The target is a protein containing an aspartate/homoserine dehydrogenase NAD-binding domain. The site considered here spans helices, strands and loops, mixing acidic side chains with nonpolar ones.

Target sequence: MSQPLNIGIAGLGTVGAGLVRLVTDHGSDLATRAGRAIDITAVSARDKKADRGIDISAIPWHDDPLALAADDGIDVVVELIGGSDGVAKDLCEAAIQNGKHVERHSARRRCCPPGSGNRS

The binder is a nanobody with binding loops CDR1, CDR2 and CDR3, starting as: EVQLVESGGGLVKPGGSLRLSCAASGFTISYSRMAWFRQAPGKEREFVSAIYGGGRTFYADSVKGRFTISRDNAKNSLYLQMNSLRAEDTAVYYCAAKDYANGIYYFAYWGQGTLVTVSS

The predicted pose of the binder on its target:
Amino acid sequence: MSQPLNIGIAGLGTVGAGLVRLVTDHGSDLATRAGRAIDITAVSARDKKADRGIDISAIPWHDDPLALAADDGIDVVVELIGGSDGVAKDLCEAAIQNGKHVERHSARRRCCPPGSGNRS
Amino acid sequence: EVQLVESGGGLVKPGGSLRLSCAASGFTISYSRMAWFRQAPGKEREFVSAIYGGGRTFYADSVKGRFTISRDNAKNSLYLQMNSLRAEDTAVYYCAAKDYANGIYYFAYWGQGTLVTVSS
Repeated sequence: MSQPLNIGIAGLGTVGAGLVRLVTDHGSDLATRAGRAIDITAVSARDKKADRGIDISAIPWHDDPLALAADDGIDVVVELIGGSDGVAKDLCEAAIQNGKHVERHSARRRCCPPGSGNRS
Repeated sequence: EVQLVESGGGLVKPGGSLRLSCAASGFTISYSRMAWFRQAPGKEREFVSAIYGGGRTFYADSVKGRFTISRDNAKNSLYLQMNSLRAEDTAVYYCAAKDYANGIYYFAYWGQGTLVTVSS
């Protein structure tokens, strides 16, 4: 059995909460499409107590999103905080410096080299 | 037929130590992601610590440096060593597991919990 792809999600707005629900409800379909299981290893967001329509009480949590970049159990940081600088930029830079892949959703903005620059 | 049974809870004074155990049956913990969560009275359940199949450990910021998660594969058991206990550590502590072999990519297996009370 191949090892899961371990993701850390920074930002639990509509897109982030949707991703958690997708993995929780449809993990087998995602594993088929990805070729390996997908695990939400940890998440981070600004307000732990905000109502997001998901049960975060059963998900490992970091108060500081930069901890996702330092978490040796995470392979990919999914950056959904947004913005072209500040925390989102710091997170992406730290994740890349620690050898992790970074994914951004819907971003027109790039805190991160598009890693995919030689092939994007 | 999967069961997780916690034990070792009790009353302890601030600054004291306590060791929790979680006996697993119906699956082999060495291939699973195991975790401790806790729920204080009147609060939502929150993540405490996890151990991955490769032995890597992960801690919530509030317990890092004070708590140590471990497992004993021969006894199929998970442990949480809690040192330097504080009043805010008072909670029911739950053992939880993911079951990737059955396509479950979230903590679906839970024990009934063991109460830890930290009080003078």

Numbering is sequential along each chain, not by an antibody scheme. All structures and outcomes are computed predictions, so real binding may differ.

What does K98Y do in the binder's CDR3?

Result: The mutant ranks worse than the start, which remains the working design. Neither is placed confidently on the target, so contacts cannot explain the difference.

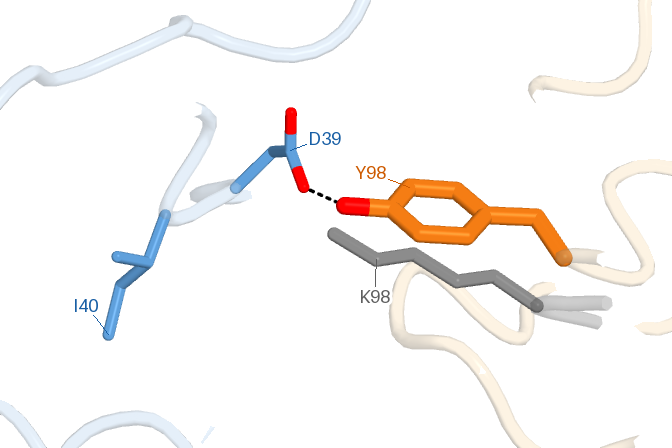
K98Y with target Asp39 and Ile40, showing the old side chain in gray, the new in orange and target residues in blue. The close-ups each come from a single predicted structure, whose polar contacts are dashed; the discussion ignores those that don't recur across predictions.

What about G53L/Y106H, in CDR2 and CDR3?

Result: Predicted binding is improved, and this becomes the working design. A confident pose emerges, with Leu53 against target Pro4 and His106 against target Thr24. Either substitution could be responsible.

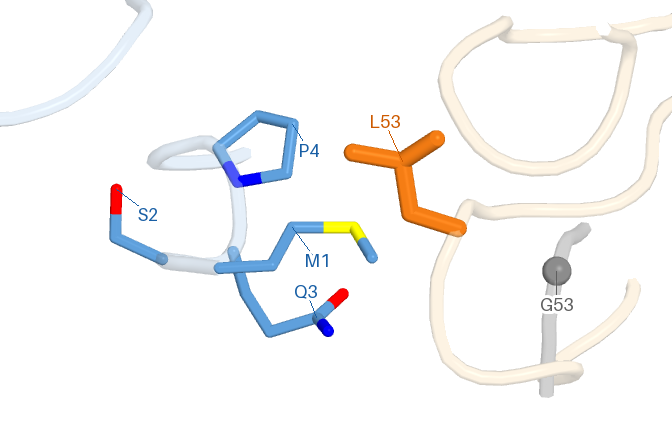
G53L with target Met1, Ser2, Gln3 and Pro4.

How does A101D/N102I fare in CDR3?

Result: It ranks far worse and is dropped. Neither original residue holds a steady target contact, yet the pose becomes uncertain, perhaps because the loop's shape changes.

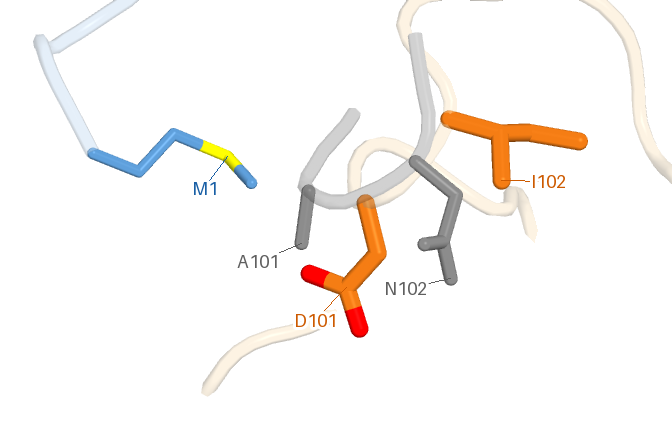
A101D/N102I with target Met1.

What follows from G103S, also in CDR3?

Result: Predicted binding is reduced, so Gly103 stays. Glycine only grazes target Ser28, and with serine the model cannot place the binder reliably. So faint a contact offers little explanation.

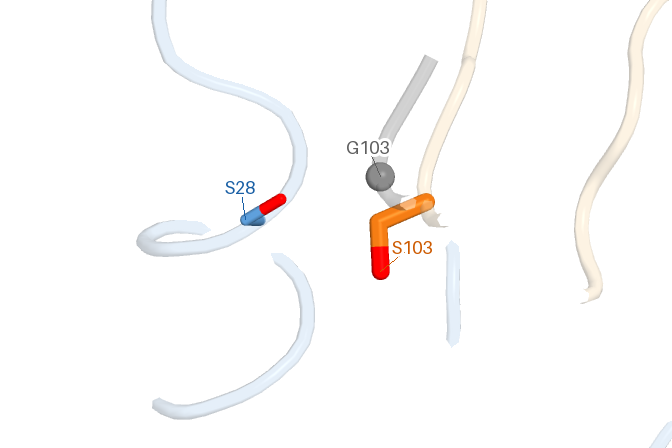
G103S with target Ser28.

Does Y31I in CDR1 make a difference?

Result: It is computed to be favorable and is kept. Tyr31 rests on target Met1, whereas Ile31 has no stable partner on the target, so the contacts leave the gain unexplained.

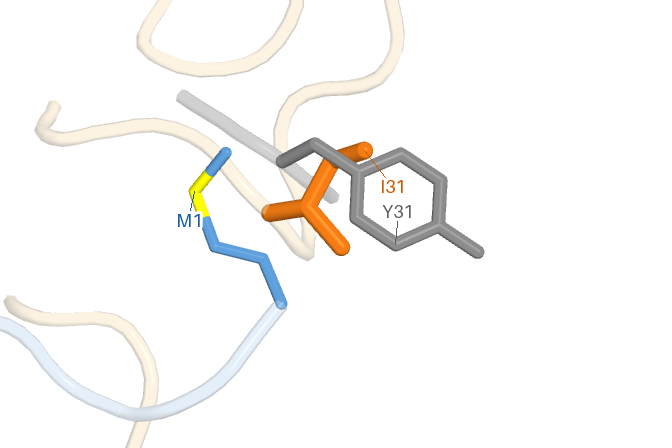
Y31I with target Met1.

What happens with L53D/F58S in CDR2?

Result: The mutant is more likely to bind, by the model, and carries forward. Asp53 keeps leucine's contact with target Pro4 and adds Gln3. Phe58 lies against target Ala42, Pro60, His62 and Asp71, while Ser58 hydrogen-bonds to Asp71. A hydroxyl may suit that carboxylate better than a nonpolar ring, though its effect is not isolated. Binder Tyr105 also gains contact with target Val23.

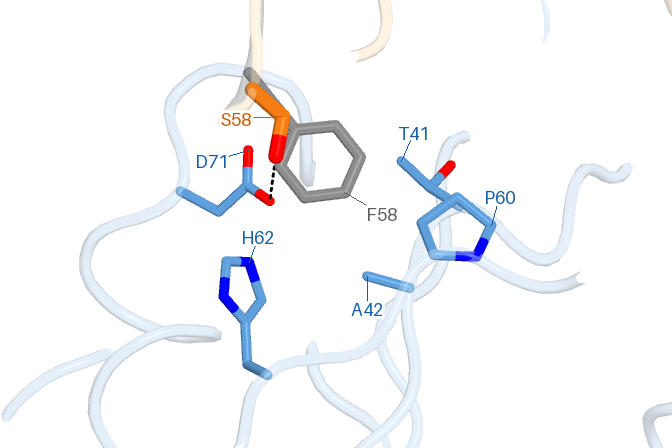
F58S with target Ala42, Pro60, His62 and Asp71.

How do the arginines of Y59R/Y105R compare?

Result: The pair ranks worse and is set aside. Position 59 skims target His62 either way. Tyr105 covers target Val23, Gly27, Ser28 and Ala37, but Arg105 retains only Val23, suggesting that a ring fits this largely helical patch better. Binder Ser58 also loses its hydrogen bond to target Asp71.

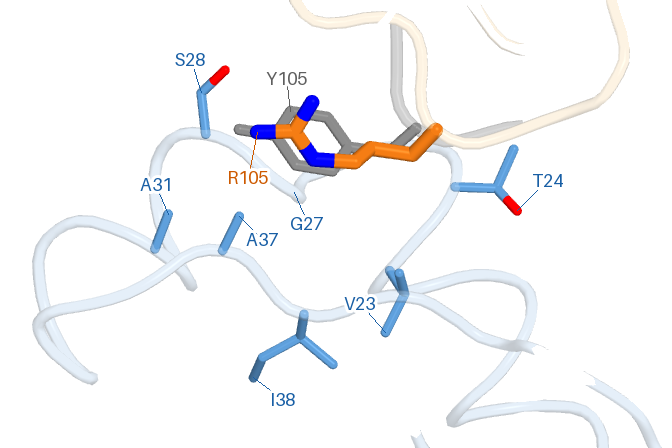
Y105R with target Val23, Gly27, Ser28 and Ala37.

What is the effect of I31D/I104G, in CDR1 and CDR3?

Result: Predicted binding is greatly reduced, and both isoleucines stay. Neither position steadily contacts the target before or after, and the decline comes despite a new salt bridge from binder Glu46 to target Lys48. The contacts do not account for it.

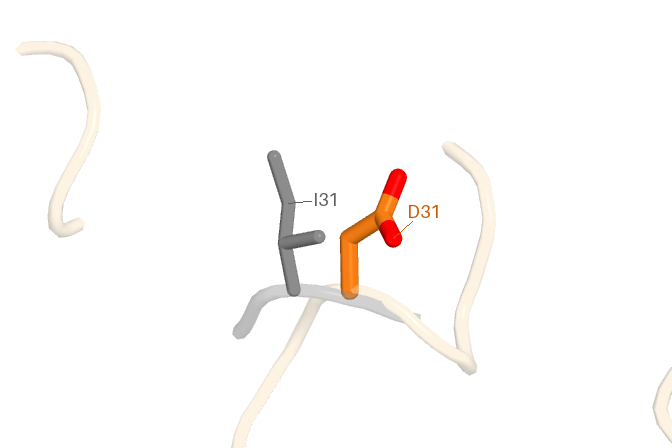
I31D, with no target residue near enough to draw.

Where does Y52V/T57P in CDR2 lead?

Result: It ranks better and becomes the working design. Val52 keeps tyrosine's contact with target Gly73 but gives up Thr41. Thr57 only brushes the target's Asp71 to Gly73 loop, whereas Pro57 forms a backbone-to-backbone hydrogen bond with Gly73. Together, the substitutions may seat the loops more closely.

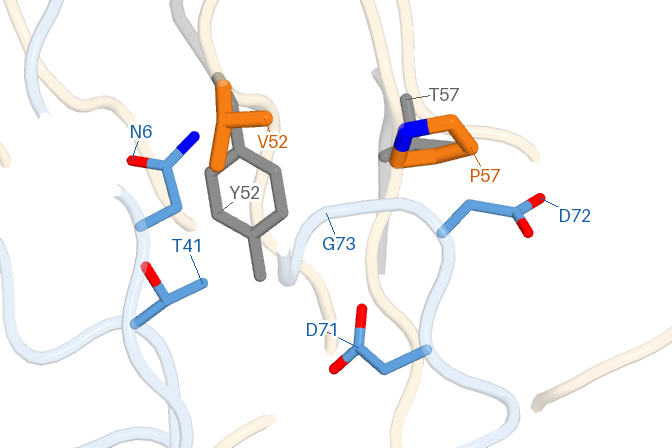
Y52V/T57P with target Thr41, Asp71, Asp72 and Gly73.

What do the larger side chains of G54R/F107W do?

Result: They are computed to be strongly unfavorable and are discarded. Arg54 just reaches target Gln3, where glycine has no steady contact. Trp107 trades phenylalanine's contact with target Pro60 for packing and a backbone hydrogen bond at Ala58. Binder Phe37 loses its packing against target Ile59, and binder Arg45 and Lys98 lose hydrogen bonds to the target backbone, so the added bulk may disturb the wider fit.

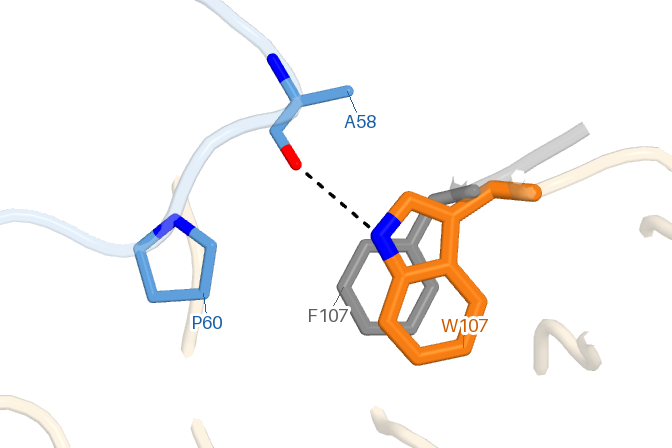
F107W with target Ala58 and Pro60.

How does CDR3 respond to Y105L/F107H?

Result: By the model, this mutant is less likely to bind, and it is not kept. The pose shifts. Leu105 meets target Pro4, Ile38 and Asp39 instead of tyrosine's helical patch, while His107 hydrogen-bonds to the backbone of target Ala58 instead of resting on Pro60. The original rings may help hold the binder's orientation.

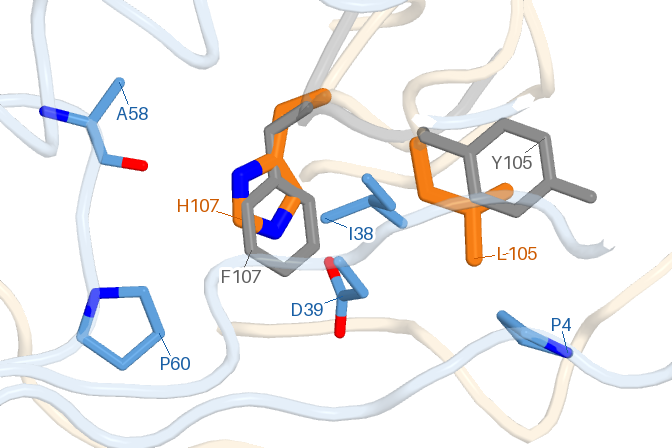
Y105L/F107H with target Pro4, Ile38, Asp39, Ala58 and Pro60, the old binder overlaid on the new pose.

What comes of R56A/K98H, in CDR2 and CDR3?

Result: It ranks far worse, leaving the working design as it is. Arg56 forms a salt bridge with target Asp75 and a hydrogen bond to the Asp72 backbone, and alanine does neither. Lys98 similarly engages target Asp39 and the Ile40 backbone, while histidine only hydrogen-bonds to Asp39. Losing positive charge beside these acids is a plausible cause.

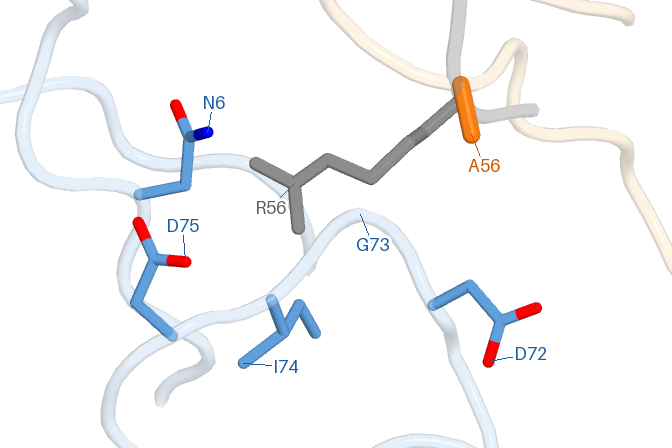
R56A with target Asp72, Gly73 and Asp75.

And K98R/Y105T, both in CDR3?

Result: Predicted binding is sharply reduced, and neither substitution is kept. Arg98 preserves the salt bridge to target Asp39 but lacks lysine's bond to the Ile40 backbone. Thr105 makes only glancing contacts in place of tyrosine's broad packing. Either loss could matter, and retaining the charge does not rescue the pair.

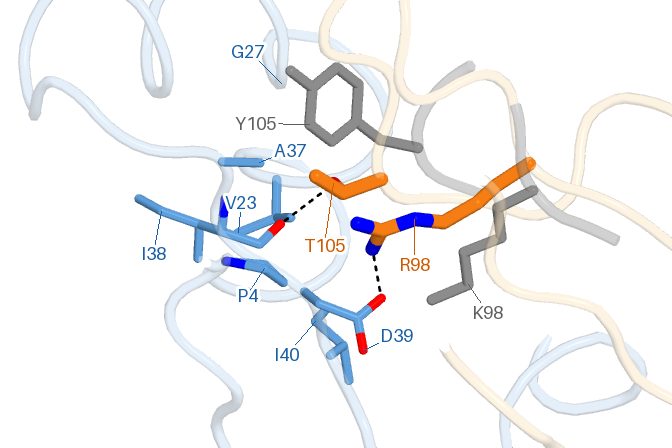
K98R/Y105T with target Val23, Gly27, Asp39 and Ile40.

How does R56V/S58Y play out in CDR2?

Result: The pair is computed to be unfavorable and is dropped. Val56 lies against target Asp72 and Gly73 without arginine's salt bridge to Asp75. Tyr58 still hydrogen-bonds to target Asp71 and adds packing with Thr41 and Pro60. The pose shifts, however, separating binder Phe37 from target Ile59 and breaking binder Arg45's bond to target Ser57. These losses may outweigh the new packing.

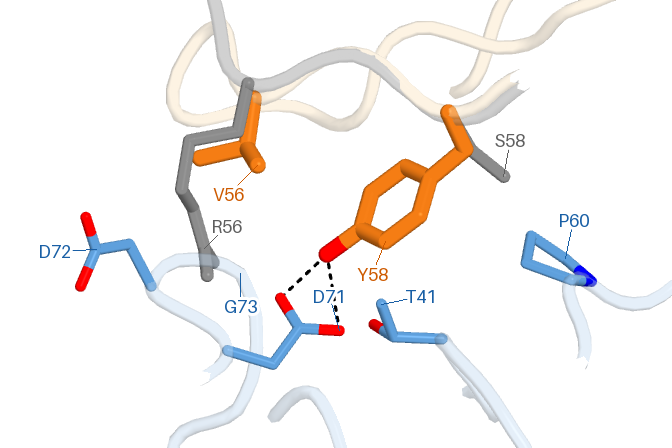
R56V/S58Y with target Thr41, Pro60, Asp71, Asp72 and Gly73, the old binder overlaid on the new pose.

What does P57Q/Y100L bring to CDR2 and CDR3?

Result: Predicted binding is improved, and both substitutions are adopted. Gln57 lacks proline's backbone bond to target Gly73 and only brushes that loop. Leu100 keeps tyrosine's packing against target Pro4 and Asp39 but not its hydrogen bond to Asp39. New packing elsewhere may compensate: binder Asp53, Lys98 and Tyr105 settle against target Pro4, Asp39 and Thr24, respectively.

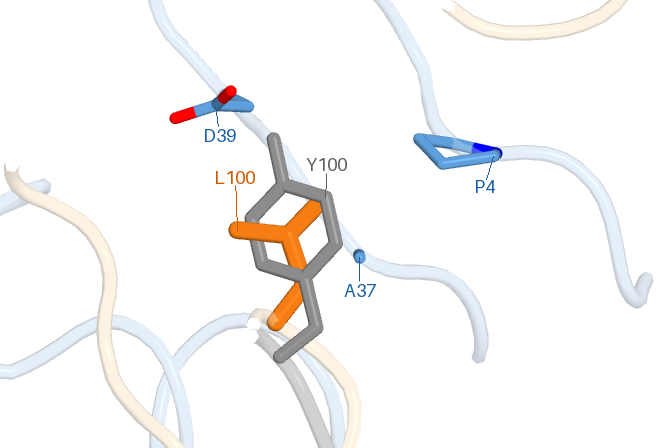
Y100L with target Pro4, Ala37 and Asp39.

How does R33Y/G103S compare, in CDR1 and CDR3?

Result: Predicted binding is essentially unchanged, so the working design stands. Like arginine, Tyr33 contacts target Pro4 and Asp39 and hydrogen-bonds to Asn6, but it cannot form the Asp39 salt bridge. Ser103 gains a hydrogen bond to target Ser28, while binder Ser58 loses its bond to target Asp71. Gains and losses may roughly cancel.

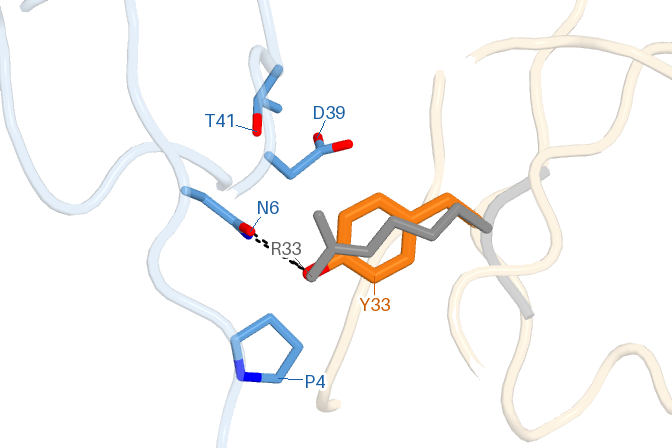
R33Y with target Pro4, Asn6, Asp39 and Thr41.

The best design overall carries Y31I/Y52V/G53D/T57Q/F58S/Y100L/Y106H. It ranks far better than the start and has a confidently predicted interface.

Final sequence: EVQLVESGGGLVKPGGSLRLSCAASGFTISISRMAWFRQAPGKEREFVSAIVDGGRQSYADSVKGRFTISRDNAKNSLYLQMNSLRAEDTAVYYCAAKDLANGIYHFAYWGQGTLVTVSS

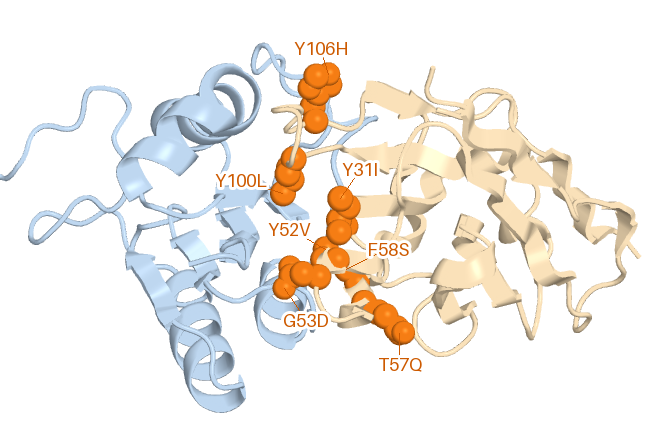
The final complex, with the target pale blue, the binder pale orange and side chains that differ from the start as orange spheres.

Against this target, the predictions favor positive side chains facing the aspartates: Lys98 at target Asp39, where it also reaches the Ile40 backbone, and Arg56 at target Asp75. Binder Arg33 pairs with Asp39 too, although tyrosine is tolerated there alongside G103S. Small polar residues complete the network, with Ser58 bonding to target Asp71 and Asp53 to target Asn6.

For packing, the model prefers aromatic Tyr105 on the helix around target Val23, His106 at target Thr24, nonpolar Leu100 at target Pro4, and Phe107 at target Pro60. The binder's framework rings, Phe37, Phe47 and Trp110, cover the target stretch from Ala58 to Trp61, while binder Arg45 holds the adjacent Ser57 backbone.

The predictions disfavor mutants that replace binder Arg56, Lys98, Tyr105 or Phe107, though most of that evidence comes from paired substitutions. They also suggest caution at binder positions 101 to 104, which have little direct contact with the target. A new hydrogen bond or salt bridge does not ensure better predicted binding, particularly when established contacts are lost with it.